# Reading a nanobody interface through its mutations

The target is the bacterial RQC P-site tRNA stabilizing factor: MRLDYFLKLSRLVKRRPLAKEMCDKQLVQVNDQAAKAGKELRVGDIVALKFRHRRLKVRVEQLPERTIAKEAVAALYTVLEDIQEHEDDLTW

The starting binder is a nanobody (VHH): AVQLQASGGGFVQPGGSLRLSCAASGFTFSRYSMGWFRQAPGKEREFVSAISSTGGSTYYADSVKGRFTISRDNSKNTVYLQMNSLRAEDTATYYCAADAGGLPSPSDDYDYWGQGTQVTVSS

Structure prediction before any mutation:
Amino acid sequence: MRLDYFLKLSRLVKRRPLAKEMCDKQLVQVNDQAAKAGKELRVGDIVALKFRHRRLKVRVEQLPERTIAKEAVAALYTVLEDIQEHEDDLTW
Amino acid sequence: AVQLQASGGGFVQPGGSLRLSCAASGFTFSRYSMGWFRQAPGKEREFVSAISSTGGSTYYADSVKGRFTISRDNSKNTVYLQMNSLRAEDTATYYCAADAGGLPSPSDDYDYWGQGTQVTVSS
């Protein structure tokens, strides 16, 4: 599964064009290395995202091959870090 | 059927406190992040606060940080908003919302929305 599609499917990024933009700006890492939007993910990969006022790190738990129910979305990953920046952490 | 029933609104004087509740049904509450939004007449709906599905992460709008506290009780399928040091500008209809992603979000593209509860801050 492509990194940008996973980010959209998991709702870690609300829009796929934003997921691609973040990858292009080196704001997304897979296993501690900057990754392009087309990076193929595997279960167990560690995905890190840098937002303006938030840092996320998740482990990939599932990579389904078809559409999933809404209730399954949160099961796609385990959150390892979710840090809101203290000085300017007012919205995402 | 999904329901988000917000309650706890009312009239309060400036400097007062209110606690809002939102009782959820029709989905697996512990898998959803929850958000509070508000809308005053003639204004656009704005983000207030959000909490992750586990309660491990919270986020607040600038205008409420330090005064409002979001919390949740997954055993009761309920999210709360403790509102302290209320001001006239906090007057609005407060809406709870649920998102399947599990992480808090300030965007308003949540999956499910409640009908809201009115908060009025006036002397």

The site spans a helical stretch of the target around K70 and E71, strands carrying R54, L56, Y77, V79 and D82, and a loop with R11 and K14. The nanobody's CDR3 sets L103 against the hydrophobic strand residues, while its D99, D109 and D111 pair with positive charges nearby. CDR1 meets target E71, and CDR2 reaches R54 and D82. Numbering runs sequentially along each chain, without an antibody scheme.

Every structure and outcome here comes from computation, and none from an assay. Each design is compared with the parent, the best sequence up to that point.

## 1. What does D99→E + L103→V do?

The pair is predicted to be beneficial, and it becomes the parent. Binder D99 forms salt bridges with target R11 and K14, whereas the longer E99 keeps only K14. Like the leucine it replaces, V103 rests against target L56 and Y77, but it trades V79 for L12 and adds a backbone hydrogen bond to Y77.

Another backbone bond to Y77 passes from binder G101 to G102, and binder T28 gains one to target E71. Valine favors extended backbones and may help the loop lie along the strand, though neither mutation can be credited separately.

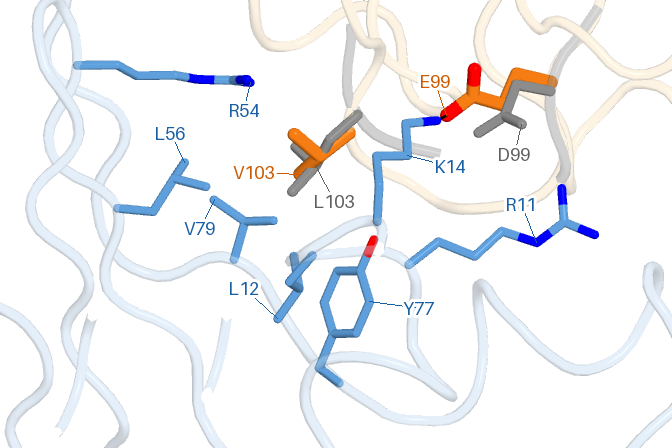
D99→E + L103→V, with old side chains in gray, new ones in orange, and target residues including R11, L12, K14, L56 and Y77 in blue. Only one of the repeated predictions is pictured each time, with dashes for its possible hydrogen bonds; only those that persist from model to model count as bonds in the text.

## 2. How does G101→R + G102→D fare?

The modelled interaction gets much weaker. In the parent, G101 grazes target V73, A74 and Y77, while G102 hydrogen-bonds to Y77 through its backbone. The variant has no reliable placement, so its contacts are unknown. Charged side chains may be hard to fit against this largely nonpolar patch, and either could be responsible.

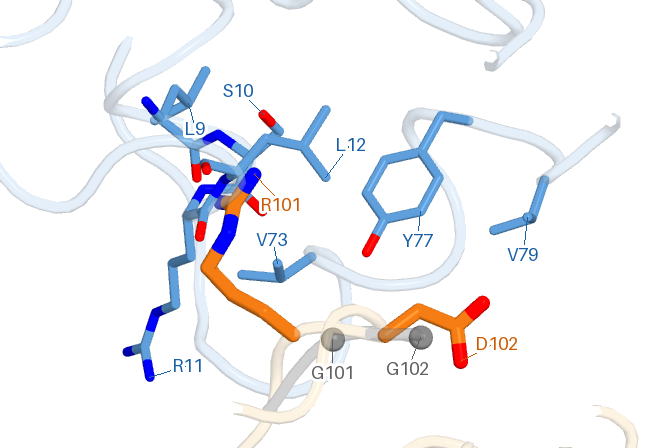
G101→R + G102→D laid onto the parent's pose, near target R11, L12, V73 and Y77.

## 3. What happens with F27→R + D109→W?

This is a large predicted loss. The parent's F27 only brushes target E71, while its D109 makes a salt bridge with K14. Tryptophan cannot replace that charge pair, and arginine removes an aromatic ring that may support CDR1. With both changed and no dependable complex, the effects cannot be separated.

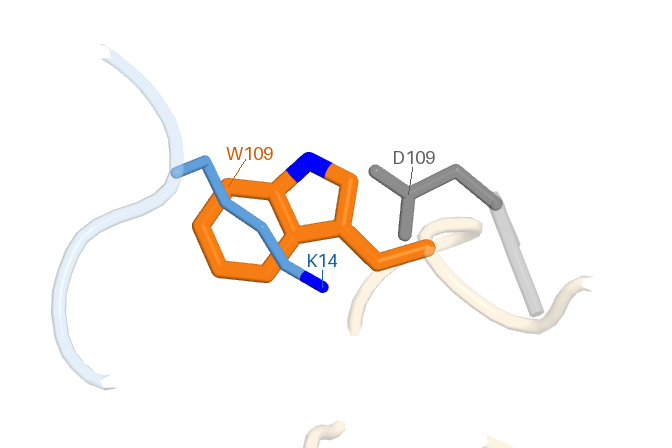
D109→W overlaid on the parent's pose beside target K14.

## 4. Where does A100→N + V103→F lead?

It underperforms badly in silico. Binder A100 normally sits against target K70 and V73, and V103 against L12, L56 and Y77. Both replacements are larger, and asparagine also brings a polar amide. Crowding at either spot is plausible, but the predicted arrangement is too uncertain to show it.

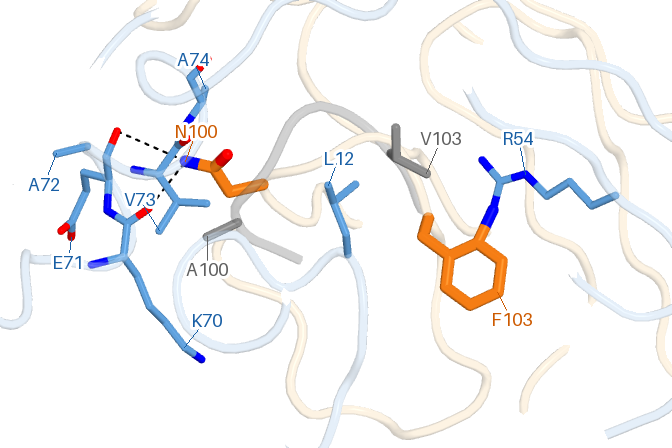
A100→N + V103→F with target residues including L12, R54, K70 and V73.

## 5. What is the effect of Y112→R?

The mutation is predicted to be strongly deleterious, leaving the nanobody without a clear position on the target. Binder Y112 has only marginal contact with target K70, too little to explain the result. Arginine might repel that lysine, or the tyrosine ring might help support the base of CDR3.

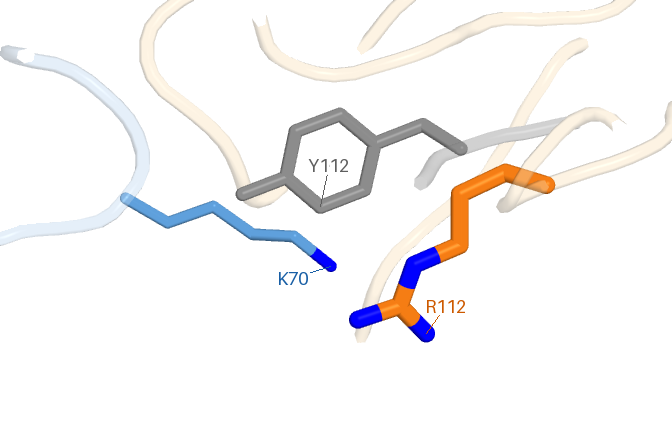
Y112→R next to target K70.

## 6. How about P106→E?

A large predicted loss follows, with no trustworthy new contacts. Binder P106 lies against W92, the target's last residue. Proline pairs well with aromatic rings and restricts the backbone, so a flexible, charged glutamate may cost both the packing and the loop's shape.

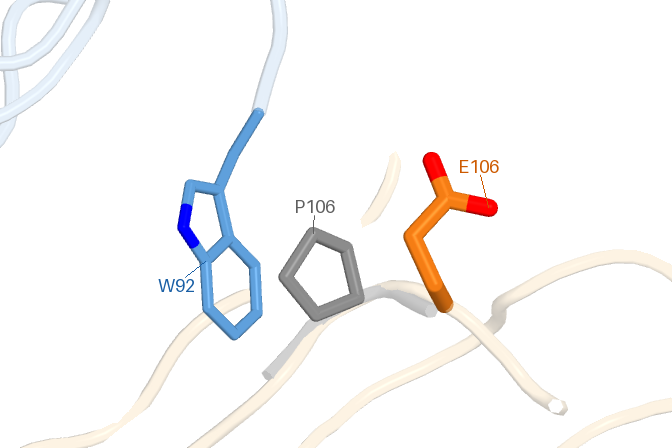
P106→E placed on the parent's pose, with target W92.

## 7. What does S57→E change?

It makes the modelled interaction far weaker. In CDR2, the parent's S57 hydrogen-bonds to target D82. Glutamate replaces a small hydrogen-bond donor with a longer, negatively charged side chain. Repulsion between the two acids is a reasonable inference, although the variant's geometry remains unresolved.

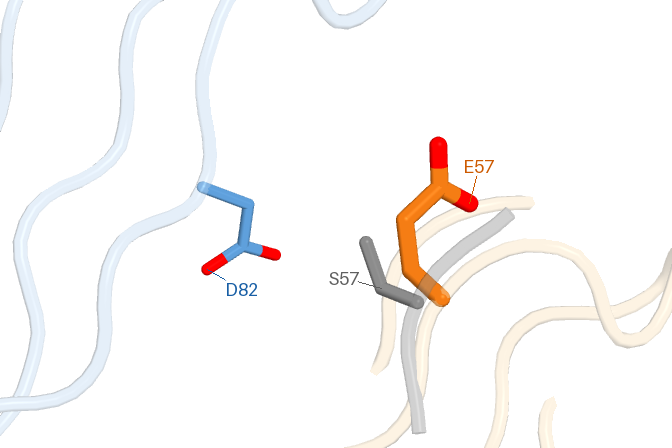
S57→E alongside target D82.

## 8. How does G101→V compare?

It falls far below the parent in silico and finds no convincing fit. The light contacts of binder G101 with target V73, A74 and Y77 might suggest room for a hydrophobic side chain. Yet glycine can also permit a close approach or a turn that valine cannot. Either role would fit this result and the earlier design containing G101→R.

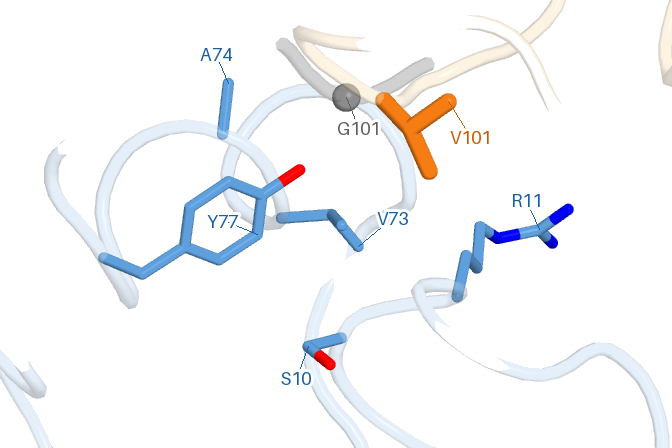
G101→V among target S10, R11, V73, A74 and Y77.

## 9. What comes of V103→I?

Despite adding just one carbon, it is predicted to be highly deleterious. The parent's V103 packs with target L12, L56 and Y77 and bonds to Y77 through its backbone, but the isoleucine variant cannot be placed reliably. Size alone is a poor explanation, since the starting design accommodates the equally large leucine. The exact branching may matter, though the contacts do not settle this.

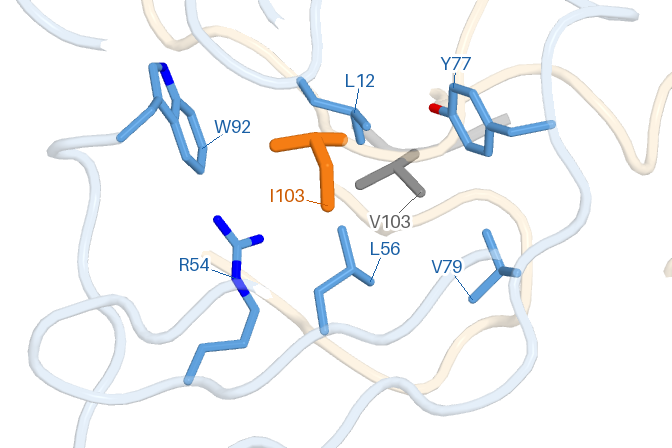
V103→I with target residues including L12, L56, Y77 and V79.

## 10. What does F27→N do?

The modelled interaction weakens sharply, and the binding mode becomes uncertain. The faint contact between binder F27 and target E71 does not account for that. Phenylalanine here often tucks into the nanobody itself, so polar replacements, whether asparagine or the earlier arginine, may unsettle CDR1.

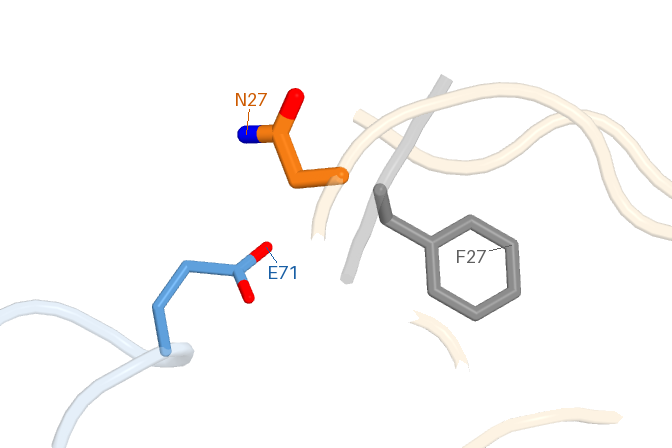
F27→N superimposed on the parent's pose near target E71.

## 11. How does G102→M turn out?

It is predicted to be about neutral, so the parent stays. Binder M102 keeps glycine's backbone hydrogen bond to target Y77 and adds packing against L12, L56, Y77, V79 and D82. The nanobody also shifts: its S52 and T54 gain hydrogen bonds to target D82, and T54 meets V79.

Meanwhile, binder T28 and Y32 lose their hydrogen bonds to target E71. What is gained along the strands appears to be offset at the helix, which shows why new contacts must be weighed across the whole interface.

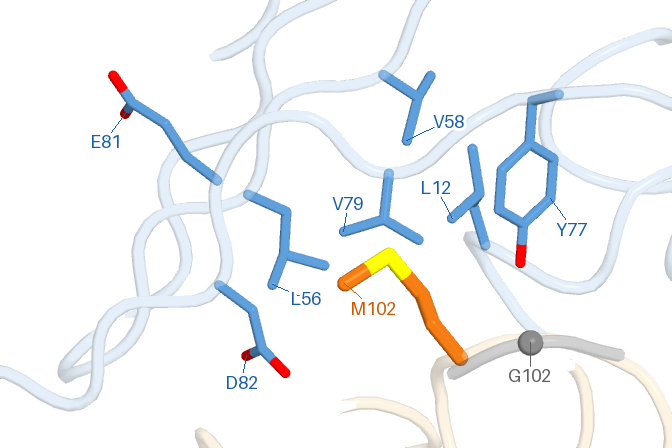
G102→M with target residues including L12, L56, Y77, V79 and D82.

## 12. What follows from A100→Q?

The result is a large predicted loss, with no well-defined complex. The methyl group of binder A100 fits against target K70 and V73, where glutamine may be too long or too polar. The earlier design containing A100→N is consistent with that reading, but this one isolates the position.

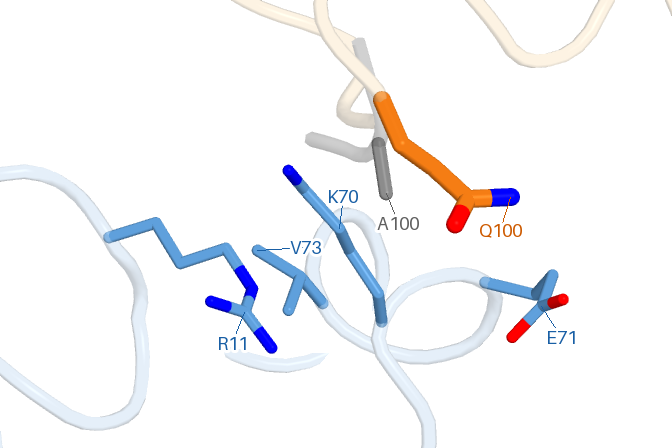
A100→Q beside target R11, K70, E71 and V73.

## 13. What does V103→F do on its own?

It underperforms by a wide margin in silico, so it needs no help from A100→N to cause a loss. Target L12, L56 and Y77 offer binder V103 a hydrophobic surface, but hydrophobicity is evidently not enough. A rigid ring may displace the backbone from its bond to Y77, although no credible structure emerges to confirm this.

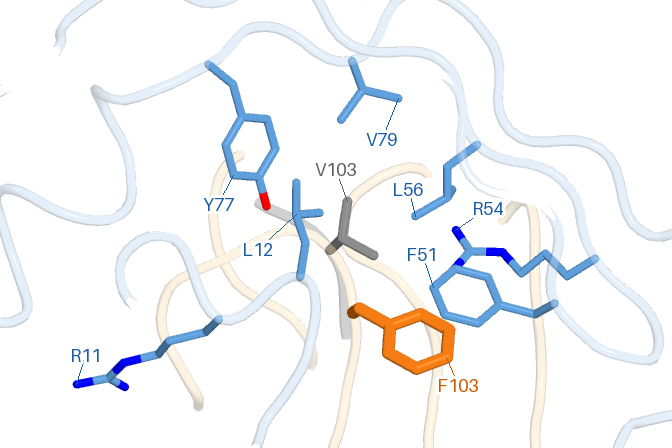
V103→F with target residues including L12, F51, L56 and Y77.

## 14. How does P104→Q + P106→V perform?

Together they are predicted to be strongly deleterious, and the nanobody's placement is unclear. In the parent, P104 makes a backbone hydrogen bond to target R54 and P106 leans on W92. Glutamine could in principle keep a backbone bond, so a looser loop or lost tryptophan packing may be the cause. Neither mutation is isolated here.

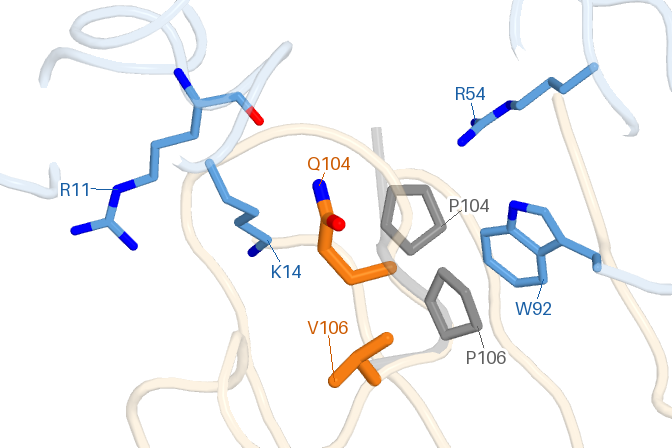
P104→Q + P106→V mapped onto the parent's pose, with target R11, K14, R54 and W92.

## 15. What about V103→F + S105→D?

The modelled interaction is much weaker, with no dependable contacts to inspect. The design alters V103's fit against target L12, L56 and Y77, and puts an acid at binder position 105, where serine skims K14 and W92. Since V103→F alone brings a large predicted loss, this shows only that aspartate does not rescue it.

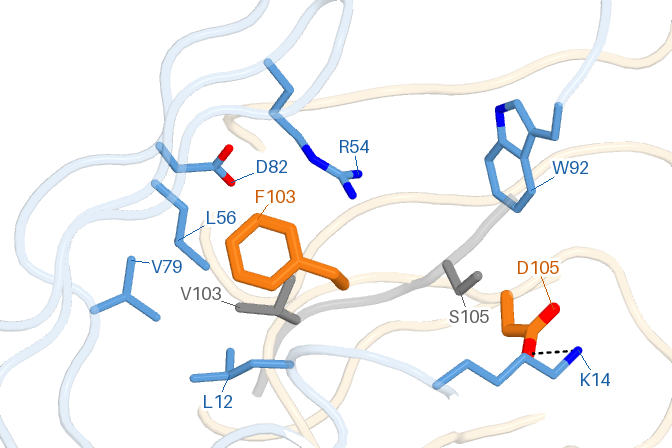
V103→F + S105→D with target residues including L12, K14, L56 and W92.

## 16. What happens with V103→Y?

Tyrosine brings a large predicted loss and an unsettled complex. Binder V103's partners, target L12, L56 and Y77, seem no better suited to this ring than to phenylalanine. The added hydroxyl offers no rescue, which points to aromatic shape as a likely shared problem.

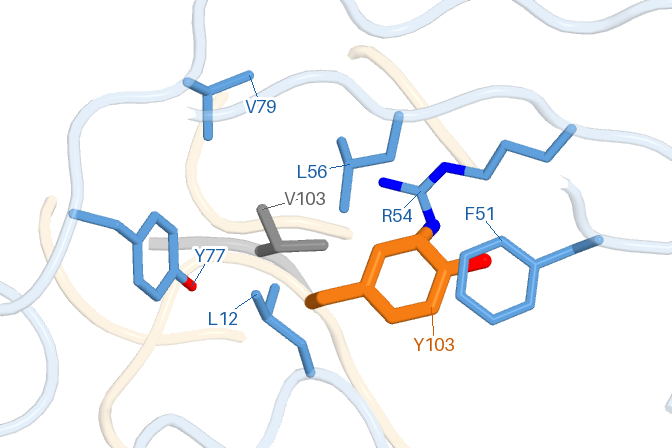
V103→Y among target L12, F51, R54, L56, Y77 and V79.

## 17. How does S105→F fare?

It far outperforms the parent in silico and is carried forward. Where serine only glances off target K14 and W92, binder F105 packs against L12 and F51. Binder E99 also gains a salt bridge with target R11.

The ring plausibly extends the hydrophobic contact made by V103, which shares L12 as a partner. Phenylalanine thus has opposite predicted effects at positions just two residues apart.

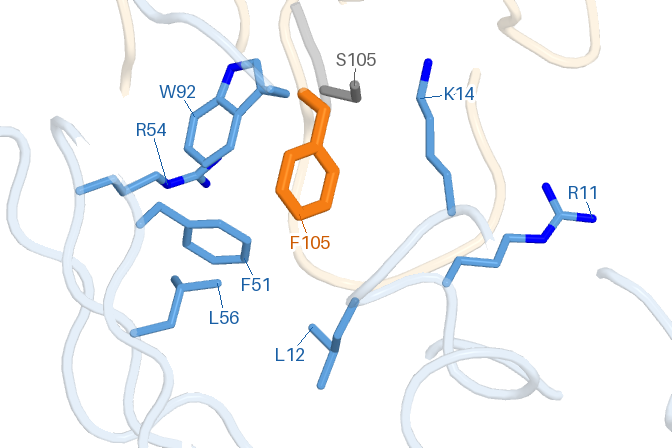
S105→F with target residues including R11, L12, K14, F51 and W92.

## What this target wants from a binder

The best design carries D99→E + L103→V + S105→F, a large predicted gain over the start: AVQLQASGGGFVQPGGSLRLSCAASGFTFSRYSMGWFRQAPGKEREFVSAISSTGGSTYYADSVKGRFTISRDNSKNTVYLQMNSLRAEDTATYYCAAEAGGVPFPSDDYDYWGQGTQVTVSS

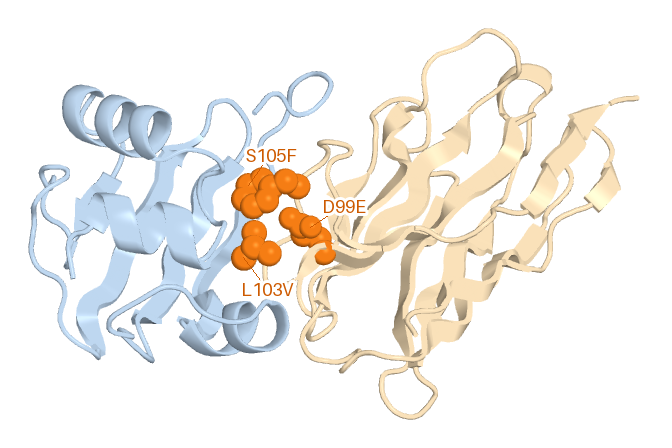
The whole final complex, with the target in pale blue, the binder in pale orange, and E99, V103 and F105 as orange spheres.

The final interface is modelled with moderate confidence. At its center, the predictions favor a compact valine at binder position 103 against target L12, L56 and Y77, and a phenylalanine at 105 against L12 and F51. Backbone hydrogen bonds accompany this packing, from binder G102 and V103 to target Y77 and from P104 to R54.

Around that center, they favor acids facing the target's positive charges: binder E99 with R11, D109 with K14, and D111 with R11 and K70. The target's own acids meet hydrogen-bond donors, with binder T28, R31 and Y32 around E71, and S57 and Y59 at D82.

The predictions also favor keeping binder A100 and G101 small and retaining F27, P106 and Y112, even where direct contact is slight. They argue against isoleucine or aromatic rings at 103 and against glutamate at 57, opposite target D82. Binder position 102 accepts methionine, but with no predicted gain.